A minibinder for a Carnobacteriaceae superoxide dismutase

The starting design is a 77-residue minibinder with three helices, set against loops and neighbouring residues of a superoxide dismutase from Carnobacteriaceae. All structures here are generated by a model, and all effects on binding are predicted from them rather than measured.

The target, possibly one domain of the protein: MYQVVTLFGEYEPWWFFEDWKEEIVSFEQFDSFSEANQNYHEKYIKLIGDYENYVTKKHYLTAFWNEEEKRYCEDCEDDIQLFHSIMLLKEEKPMEINHQVGSV

The starting binder: QRPRTAAEVDALVERVARRLLPFLLEAQGNGFNAGERSKRNLLKALRKEARIAIKKNPGASEEQIVEILKARIRKGQ

Co-folded model of the target and the binder:
Amino acid sequence: MYQVVTLFGEYEPWWFFEDWKEEIVSFEQFDSFSEANQNYHEKYIKLIGDYENYVTKKHYLTAFWNEEEKRYCEDCEDDIQLFHSIMLLKEEKPMEINHQVGSV
Amino acid sequence: QRPRTAAEVDALVERVARRLLPFLLEAQGNGFNAGERSKRNLLKALRKEARIAIKKNPGASEEQIVEILKARIRKGQ
């Protein structure tokens, strides 16, 4: 099973802190990589237009943010950056990307 | 048994957060490059987590707070 997950919170998507699922905004499952990959890229294209900054790690974990979108953190006595993120996961884990066997 | 002062809490928070950063980086695997912006953002969030853990565990040592947060990180992996 493949998952396309969107998140909103104080962490980029690649850290996977214990309670990371609390940041989930949407969770969609697909039987095939092709369907999941199409869904992921549709979301990516929409977010690219709305956010000035983005970074992708591990191929399919992308954080988007605007510098002004922050939350005051009383415990920090400072603002914390907020992130909108998307992930494509396999079995709820980051995919390990192998080089294609037999490619030149 | 004696409550920490605000200054003692701030210093402990900083030490804990800075100890957790490399642990989180190692958890991401060999060759993972977070970038300096991402590390700064994470460190700020780790300071928040450290402060919460200190509040929830009055009297806990620095080592105990670090181990509590490491356990949370391992469970999310």
């Amino acid at each position: 099973m493949y998952q396309v997950v969107t998140l909103f919170g104080e962490y980029e998507p690649w850290w996977f802190f214990e309670d990371w699922k609390e940041e989930i905004v949407s969770f969609e499952q697909f039987d095939s990589f092709s369907e999941a990959n199409q869904n992921y890229h549709e979301k990516y294209i929409k977010l690219i237009g709305d956010y000035e900054n983005y970074v992708t790690k591990k191929h399919y974990l992308t954080a988007f943010w605007n510098e002004e979108e922050k939350r005051y953190c009383e415990d920090c006595e400072d603002d914390i950056q907020l992130f909108h993120s998307i992930m494509l996961l396999k079995e709820e884990k980051p995919m390990e990307i192998n080089h294609q066997v037999g490619s030149v | 048994q004696r409550p920490r002062t605000a200054a003692e809490v701030d210093a402990l928070v900083e030490r804990v957060a800075r100890r957790l950063l490399p642990f989180l980086l190692e958890a991401q695997g060999n060759g993972f490059n977070a970038g300096e912006r991402s590390k700064r953002n994470l460190l700020k969030a780790l300071r928040k987590e450290a402060r919460i853990a200190i509040k929830k565990n009055p009297g806990a040592s620095e080592e105990q707070i670090v181990e509590i947060l490491k356990a949370r990180i391992r469970k999310g992996q």

The binder's first helix rests on target Trp15, and the following loop reaches target Lys57 and Lys58. The second helix crosses target Tyr11 and offers lysines to the target's acidic Glu10, Asp75 and Asp78. The third meets target Phe17, Glu18 and Asp19. Every replacement below is in the binder.

Trial 1 is Lys55Arg, in the second helix, where the lysine forms a salt bridge with target Asp75. Predicted affinity improves over the start, making this the running best. Arginine keeps the bridge, and binder Lys48 now also touches Asp75. The broad guanidinium group may simply engage that carboxylate better.

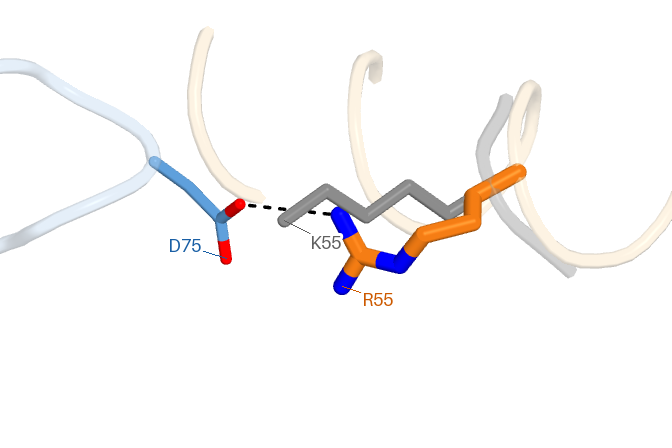
Lys55Arg beside target Asp75, with the old side chain in gray, the new one in orange and the target in blue. Each close-up shows one of several predicted models, with close polar atoms joined by dashes; the discussion ignores those that don't recur across predictions.

Trial 2, Leu25Trp, changes a first-helix leucine that lies against target Trp15. Modelled binding afterwards is weaker, so leucine stays. The tryptophan only grazes Trp15, and binder Glu49 loses contact with target Phe17. The bulky ring probably fits poorly where leucine sits.

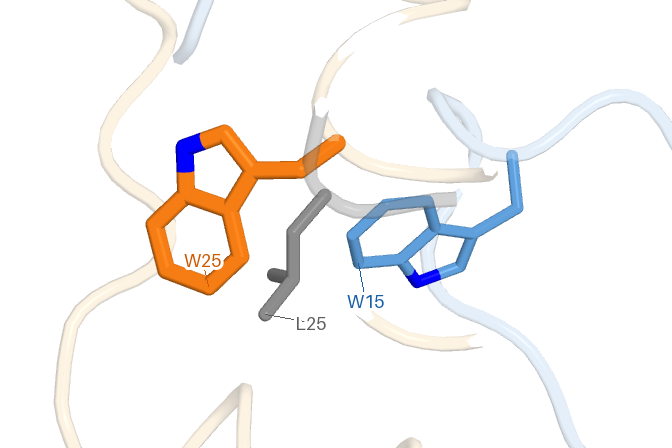
Leu25Trp with target Trp15.

Trial 3 is Leu24Gln, at the adjacent leucine, which also rests on target Trp15. In the prediction it appears to boost binding, and it is kept. Glutamine still lies against Trp15 and adds a hydrogen bond to its backbone, while other hydrogen bonds appear to target Glu12, Trp14 and Lys57. These polar contacts may explain the gain in this particular sequence.

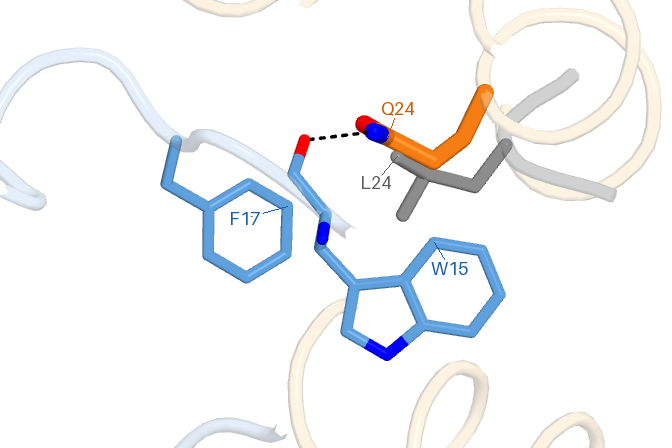
Leu24Gln with target Trp15 and Phe17.

Trial 4 is Asn30Pro/Ala45Phe. The loop asparagine has no lasting contact with the target, and the second-helix alanine touches target Tyr11 and Phe17. Computed affinity goes up, and both replacements carry forward. Phenylalanine keeps those partners and also reaches target Ile80, while proline stays off the target. Better filling of a hydrophobic space could help, as could a stiffer loop, but the trial cannot separate them.

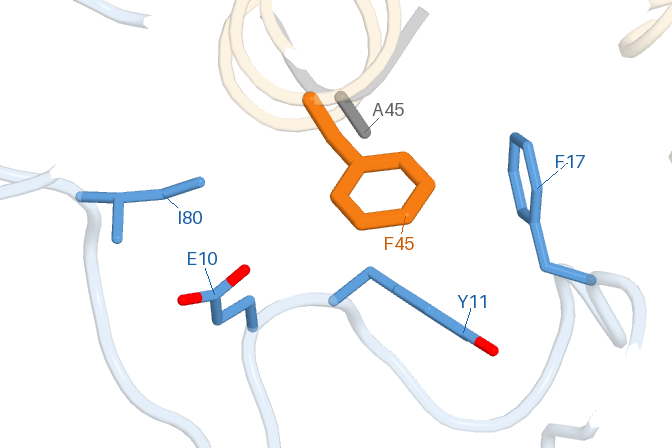
Ala45Phe with target Glu10, Tyr11, Phe17 and Ile80.

Trial 5, Lys75Gln, replaces a third-helix lysine that leans on target Glu18 and pairs with its charge. Edited this way, the binder is expected to bind less strongly, so lysine remains. Glutamine still touches Glu18, but the salt bridge goes, as does the backbone hydrogen bond between binder Arg72 and Glu18. Positive charge seems useful beside this acidic loop.

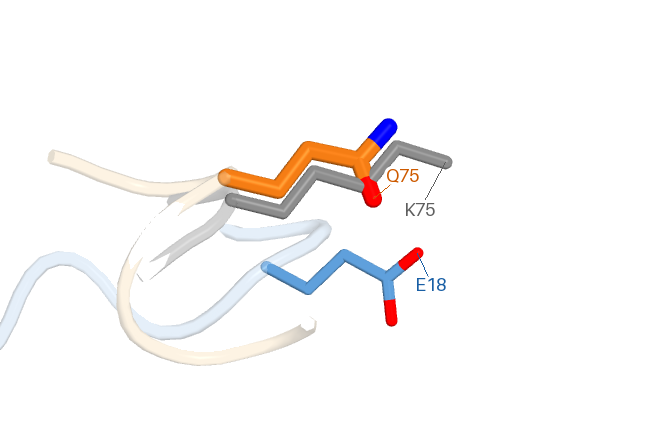
Lys75Gln with target Glu18.

Trial 6 is Gln24Met, at the glutamine that touches target Trp15 and bonds to its backbone. Predicted affinity stays about level with the running best, which keeps glutamine. Methionine gives up the hydrogen bond but lies against both Trp15 and target Phe17, so nonpolar contact may make up the difference.

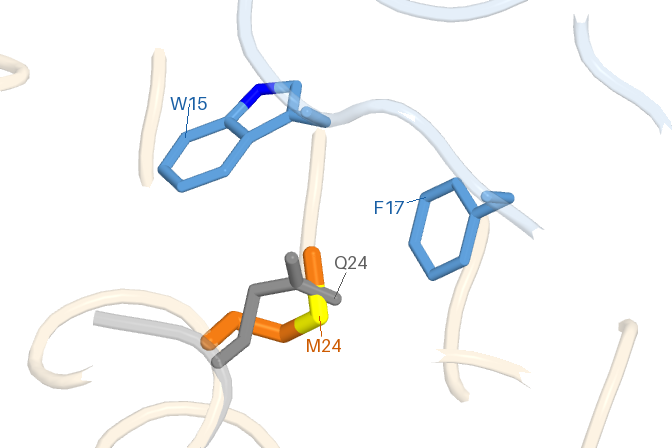
Gln24Met with target Trp15 and Phe17.

Trial 7, Asp10Ser, changes a first-helix aspartate that sits near the like charge of target Glu77. Modelled binding is about the same, and the running best stands. Serine merely brushes Glu77. Any repulsion relieved may be small, or offset by hydrogen bonds lost elsewhere to target Glu12 and Trp14.

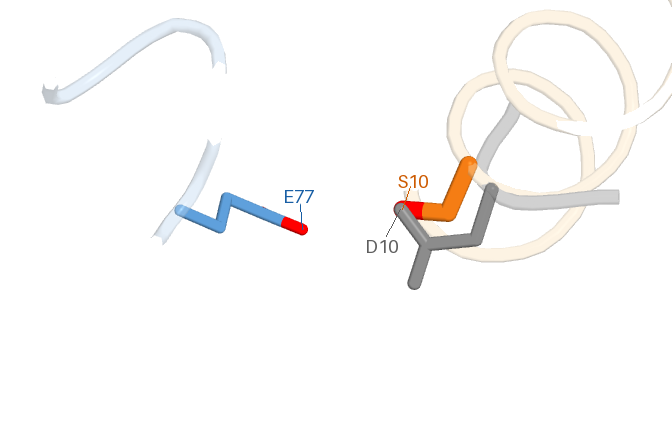
Asp10Ser with target Glu77.

Trial 8 is Asp10Ser/Gln24Leu/Phe45Leu. Beforehand, the aspartate is near target Glu77, the glutamine bonds to target Trp15, and the phenylalanine meets target Tyr11, Phe17 and Ile80. By the calculation, the set appears to strengthen binding, and it becomes the running best. Ser10 makes no regular contact, Leu24 covers Trp15 and Phe17, and Leu45 sits among target Glu10, Tyr11 and Ile80. Binder Glu49 also regains a hydrogen bond to Tyr11. The leucines may fit well together, but no single replacement can take the credit.

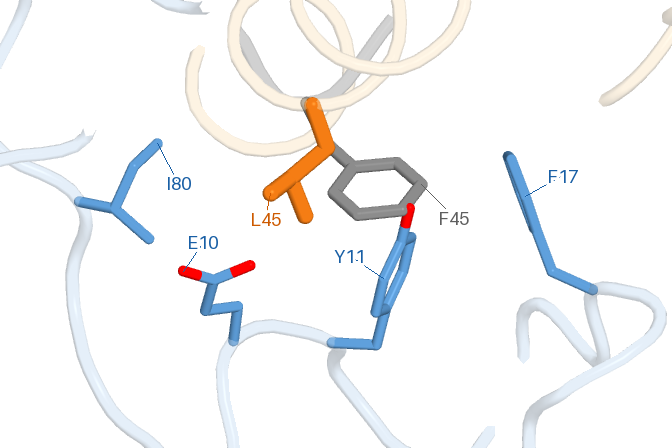
Phe45Leu with target Glu10, Tyr11, Phe17 and Ile80.

Trial 9 applies Leu24Gln to this new background, where the leucine touches target Trp15 and Phe17. Computed affinity is essentially flat, so leucine stays. Glutamine keeps both partners and restores the backbone hydrogen bond to Trp15. Since the same replacement helps in trial 3, its value seems to depend on the rest of the binder.

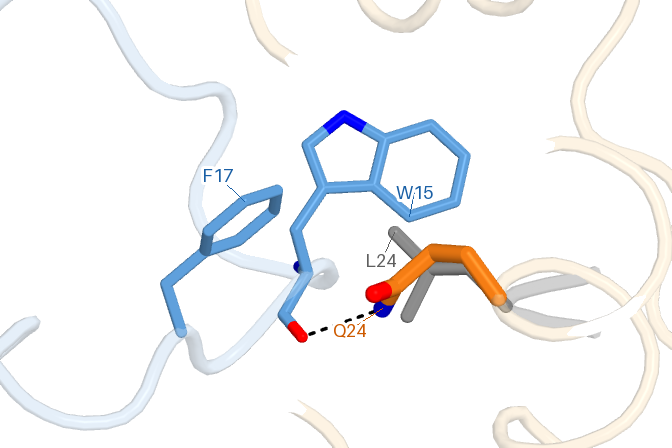
Leu24Gln with target Trp15 and Phe17.

Trial 10 is Leu45Phe, at the leucine among target Glu10, Tyr11 and Ile80. With this replacement the binder is expected to bind about as strongly, and leucine is retained. The ring meets Tyr11 and target Phe17, binder Asn41 gains hydrogen bonds to the target backbone, and binder Glu49 loses its bond to Tyr11. Either hydrophobic side chain seems to serve. Tested singly, then, none of the changes in trial 8 accounts for that gain.

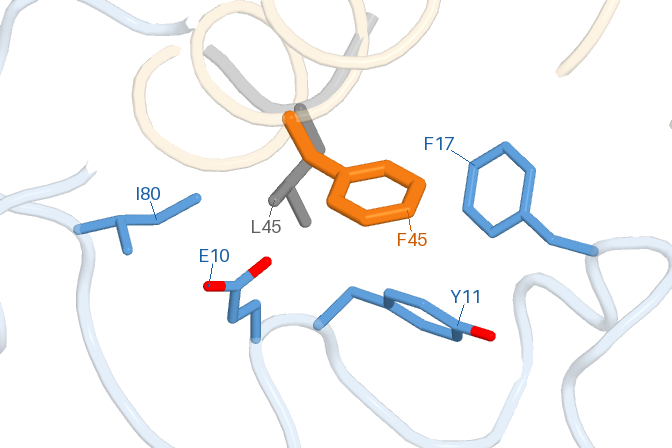
Leu45Phe with target Glu10, Tyr11, Phe17 and Ile80.

Trial 11 is Leu42Ile/Leu45Lys/Gly76Lys. In the second helix, Leu42 touches target Trp15 and Leu45 touches target Glu10, Tyr11 and Ile80; in the third, Gly76 skims the target loop around Phe17. Predicted affinity falls far below the running best, and the set is dropped. Yet Ile42 reaches Tyr11, Trp15 and Phe17, and Lys45 forms a salt bridge with Glu10 and a hydrogen bond with Tyr11, though it leaves Ile80. Lys76 hardly engages, and binder Gln77 loses its hydrogen bonds to target Trp15, Phe16 and Lys93. A partly buried charge or a displaced tail could outweigh the new contacts.

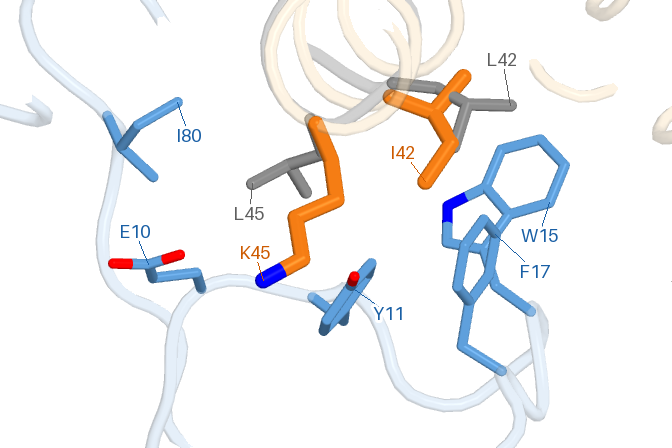
Leu45Lys and Leu42Ile with target Glu10, Tyr11, Trp15, Phe17 and Ile80.

Trial 12 is Ser38Phe/Lys44Leu/Arg55Glu, all in the second helix. Ser38 hydrogen-bonds to target Glu12, Lys44 pairs with target Asp78 and bonds to the backbone of target Asp79, and Arg55 pairs with target Asp75. Modelled binding afterwards is much weaker, and none is kept. Phe38 makes only glancing contact, Leu44 touches the target without the lysine's polar bonds, and Glu55 lets go. Losing charge pairing along this acidic stretch is a plausible cause, although binder Arg40 picks up Asp78 and the blame cannot be divided.

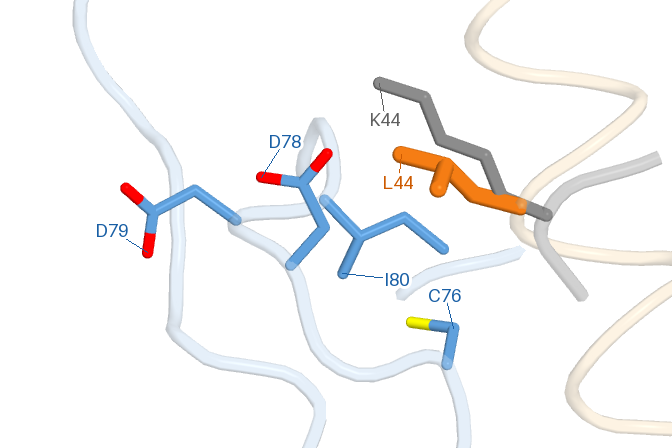
Lys44Leu with target Cys76, Asp78, Asp79 and Ile80.

Trial 13 is Phe32Gly/Ser38Lys. The loop phenylalanine lies against target Trp14, Trp15, Lys57 and Lys58, and the serine bonds to target Glu12. In the prediction the pair appears to compromise binding severely, so it is discarded. Glycine holds none of the ring's contacts, Lys38 sits near the like charge of Lys57, and binder Asn33 loses its backbone hydrogen bond to that residue. Lost packing, a looser loop and repulsion may all contribute.

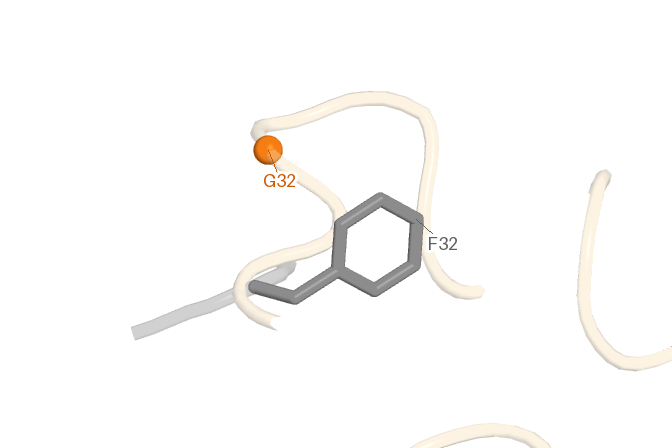
Phe32Gly, with the old binder laid onto the new pose and no target residue close enough to be drawn.

Trial 14, Arg37Glu, reverses the charge of a second-helix residue resting on target Trp65. Computed affinity is about level, and arginine stays. Glutamate leaves Trp65 and lies near target Glu67, another negative charge. Both changes look unfavorable, so the contacts do not explain this tolerance.

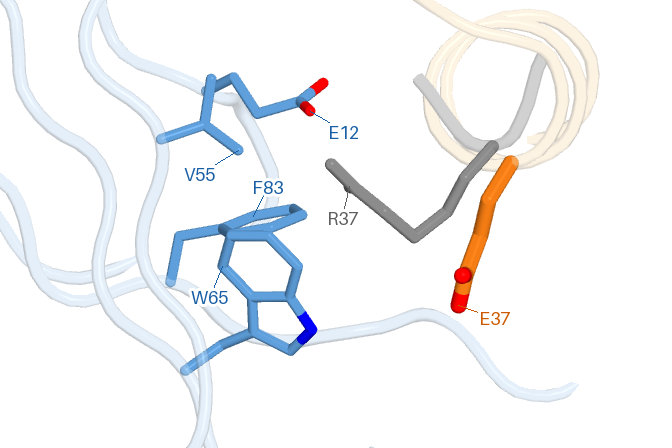
Arg37Glu with target Glu12, Val55, Trp65 and Phe83.

Trial 15 is Ile52Asn, at a second-helix isoleucine that just reaches target Asp75. So edited, the binder is expected to bind about as strongly, and the running best is unchanged. Asparagine makes equally faint contact, which suggests that little depends on this side chain.

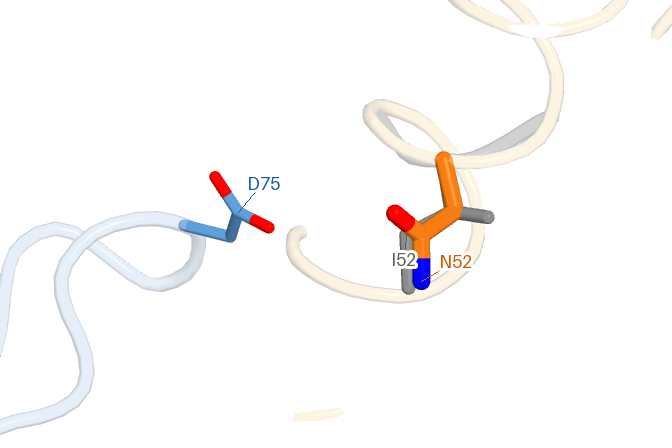
Ile52Asn with target Asp75.

Trial 16, Ser38Ile, replaces the serine that hydrogen-bonds to target Glu12. Predicted affinity improves over the running best, and the replacement is kept. Isoleucine settles against target Trp14 and Trp15, while binder Asn41 supplies a hydrogen bond to Glu12. A medium-sized nonpolar side chain probably suits these rings. The phenylalanine and lysine tried here come with other replacements, so their own effects are unknown.

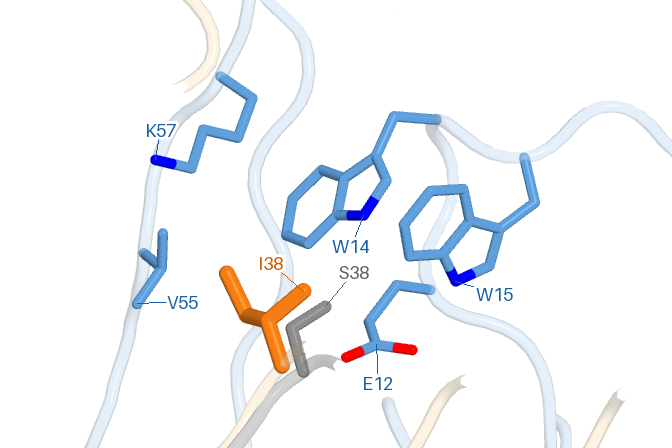
Ser38Ile with target Glu12, Trp14, Trp15, Val55 and Lys57.

The design from trial 16 is the best overall, with predicted binding far stronger than that of the start. It differs from the start by Asp10Ser/Asn30Pro/Ser38Ile/Ala45Leu/Lys55Arg.

Its sequence: QRPRTAAEVSALVERVARRLLPFLLEAQGPGFNAGERIKRNLLKLLRKEARIAIRKNPGASEEQIVEILKARIRKGQ

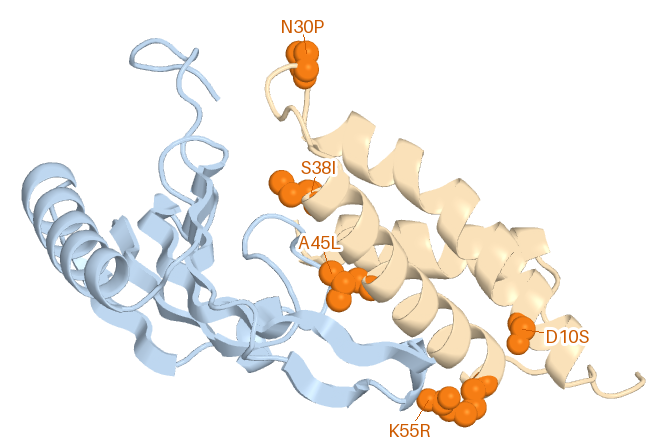
The whole final complex, with the target in pale blue, the binder in pale orange and the side chains that differ from the start as orange spheres.

Against this target, the predictions favor nonpolar cover for the aromatic loop that holds Tyr11, Trp14, Trp15 and Phe17. On the binder, that means leucine at 25, phenylalanine at 32, isoleucine at 38, and leucine or phenylalanine at 45. Position 24 accepts leucine, glutamine or methionine, depending on the background. Around this patch they favor positive charge facing the target's acids: Arg55 for target Asp75, Lys75 for target Glu18 and, on less direct evidence, Lys44, Lys48 and Arg72. Binder positions 37 and 52 tolerate the replacements tried.

The predictions argue against tryptophan at 25 and against losing the charge at 75. They also disfavor, though only as parts of combined replacements, lysine at 38, 45 or 76, phenylalanine at 38, glycine at 32, and removal of the positive charges at 44 and 55.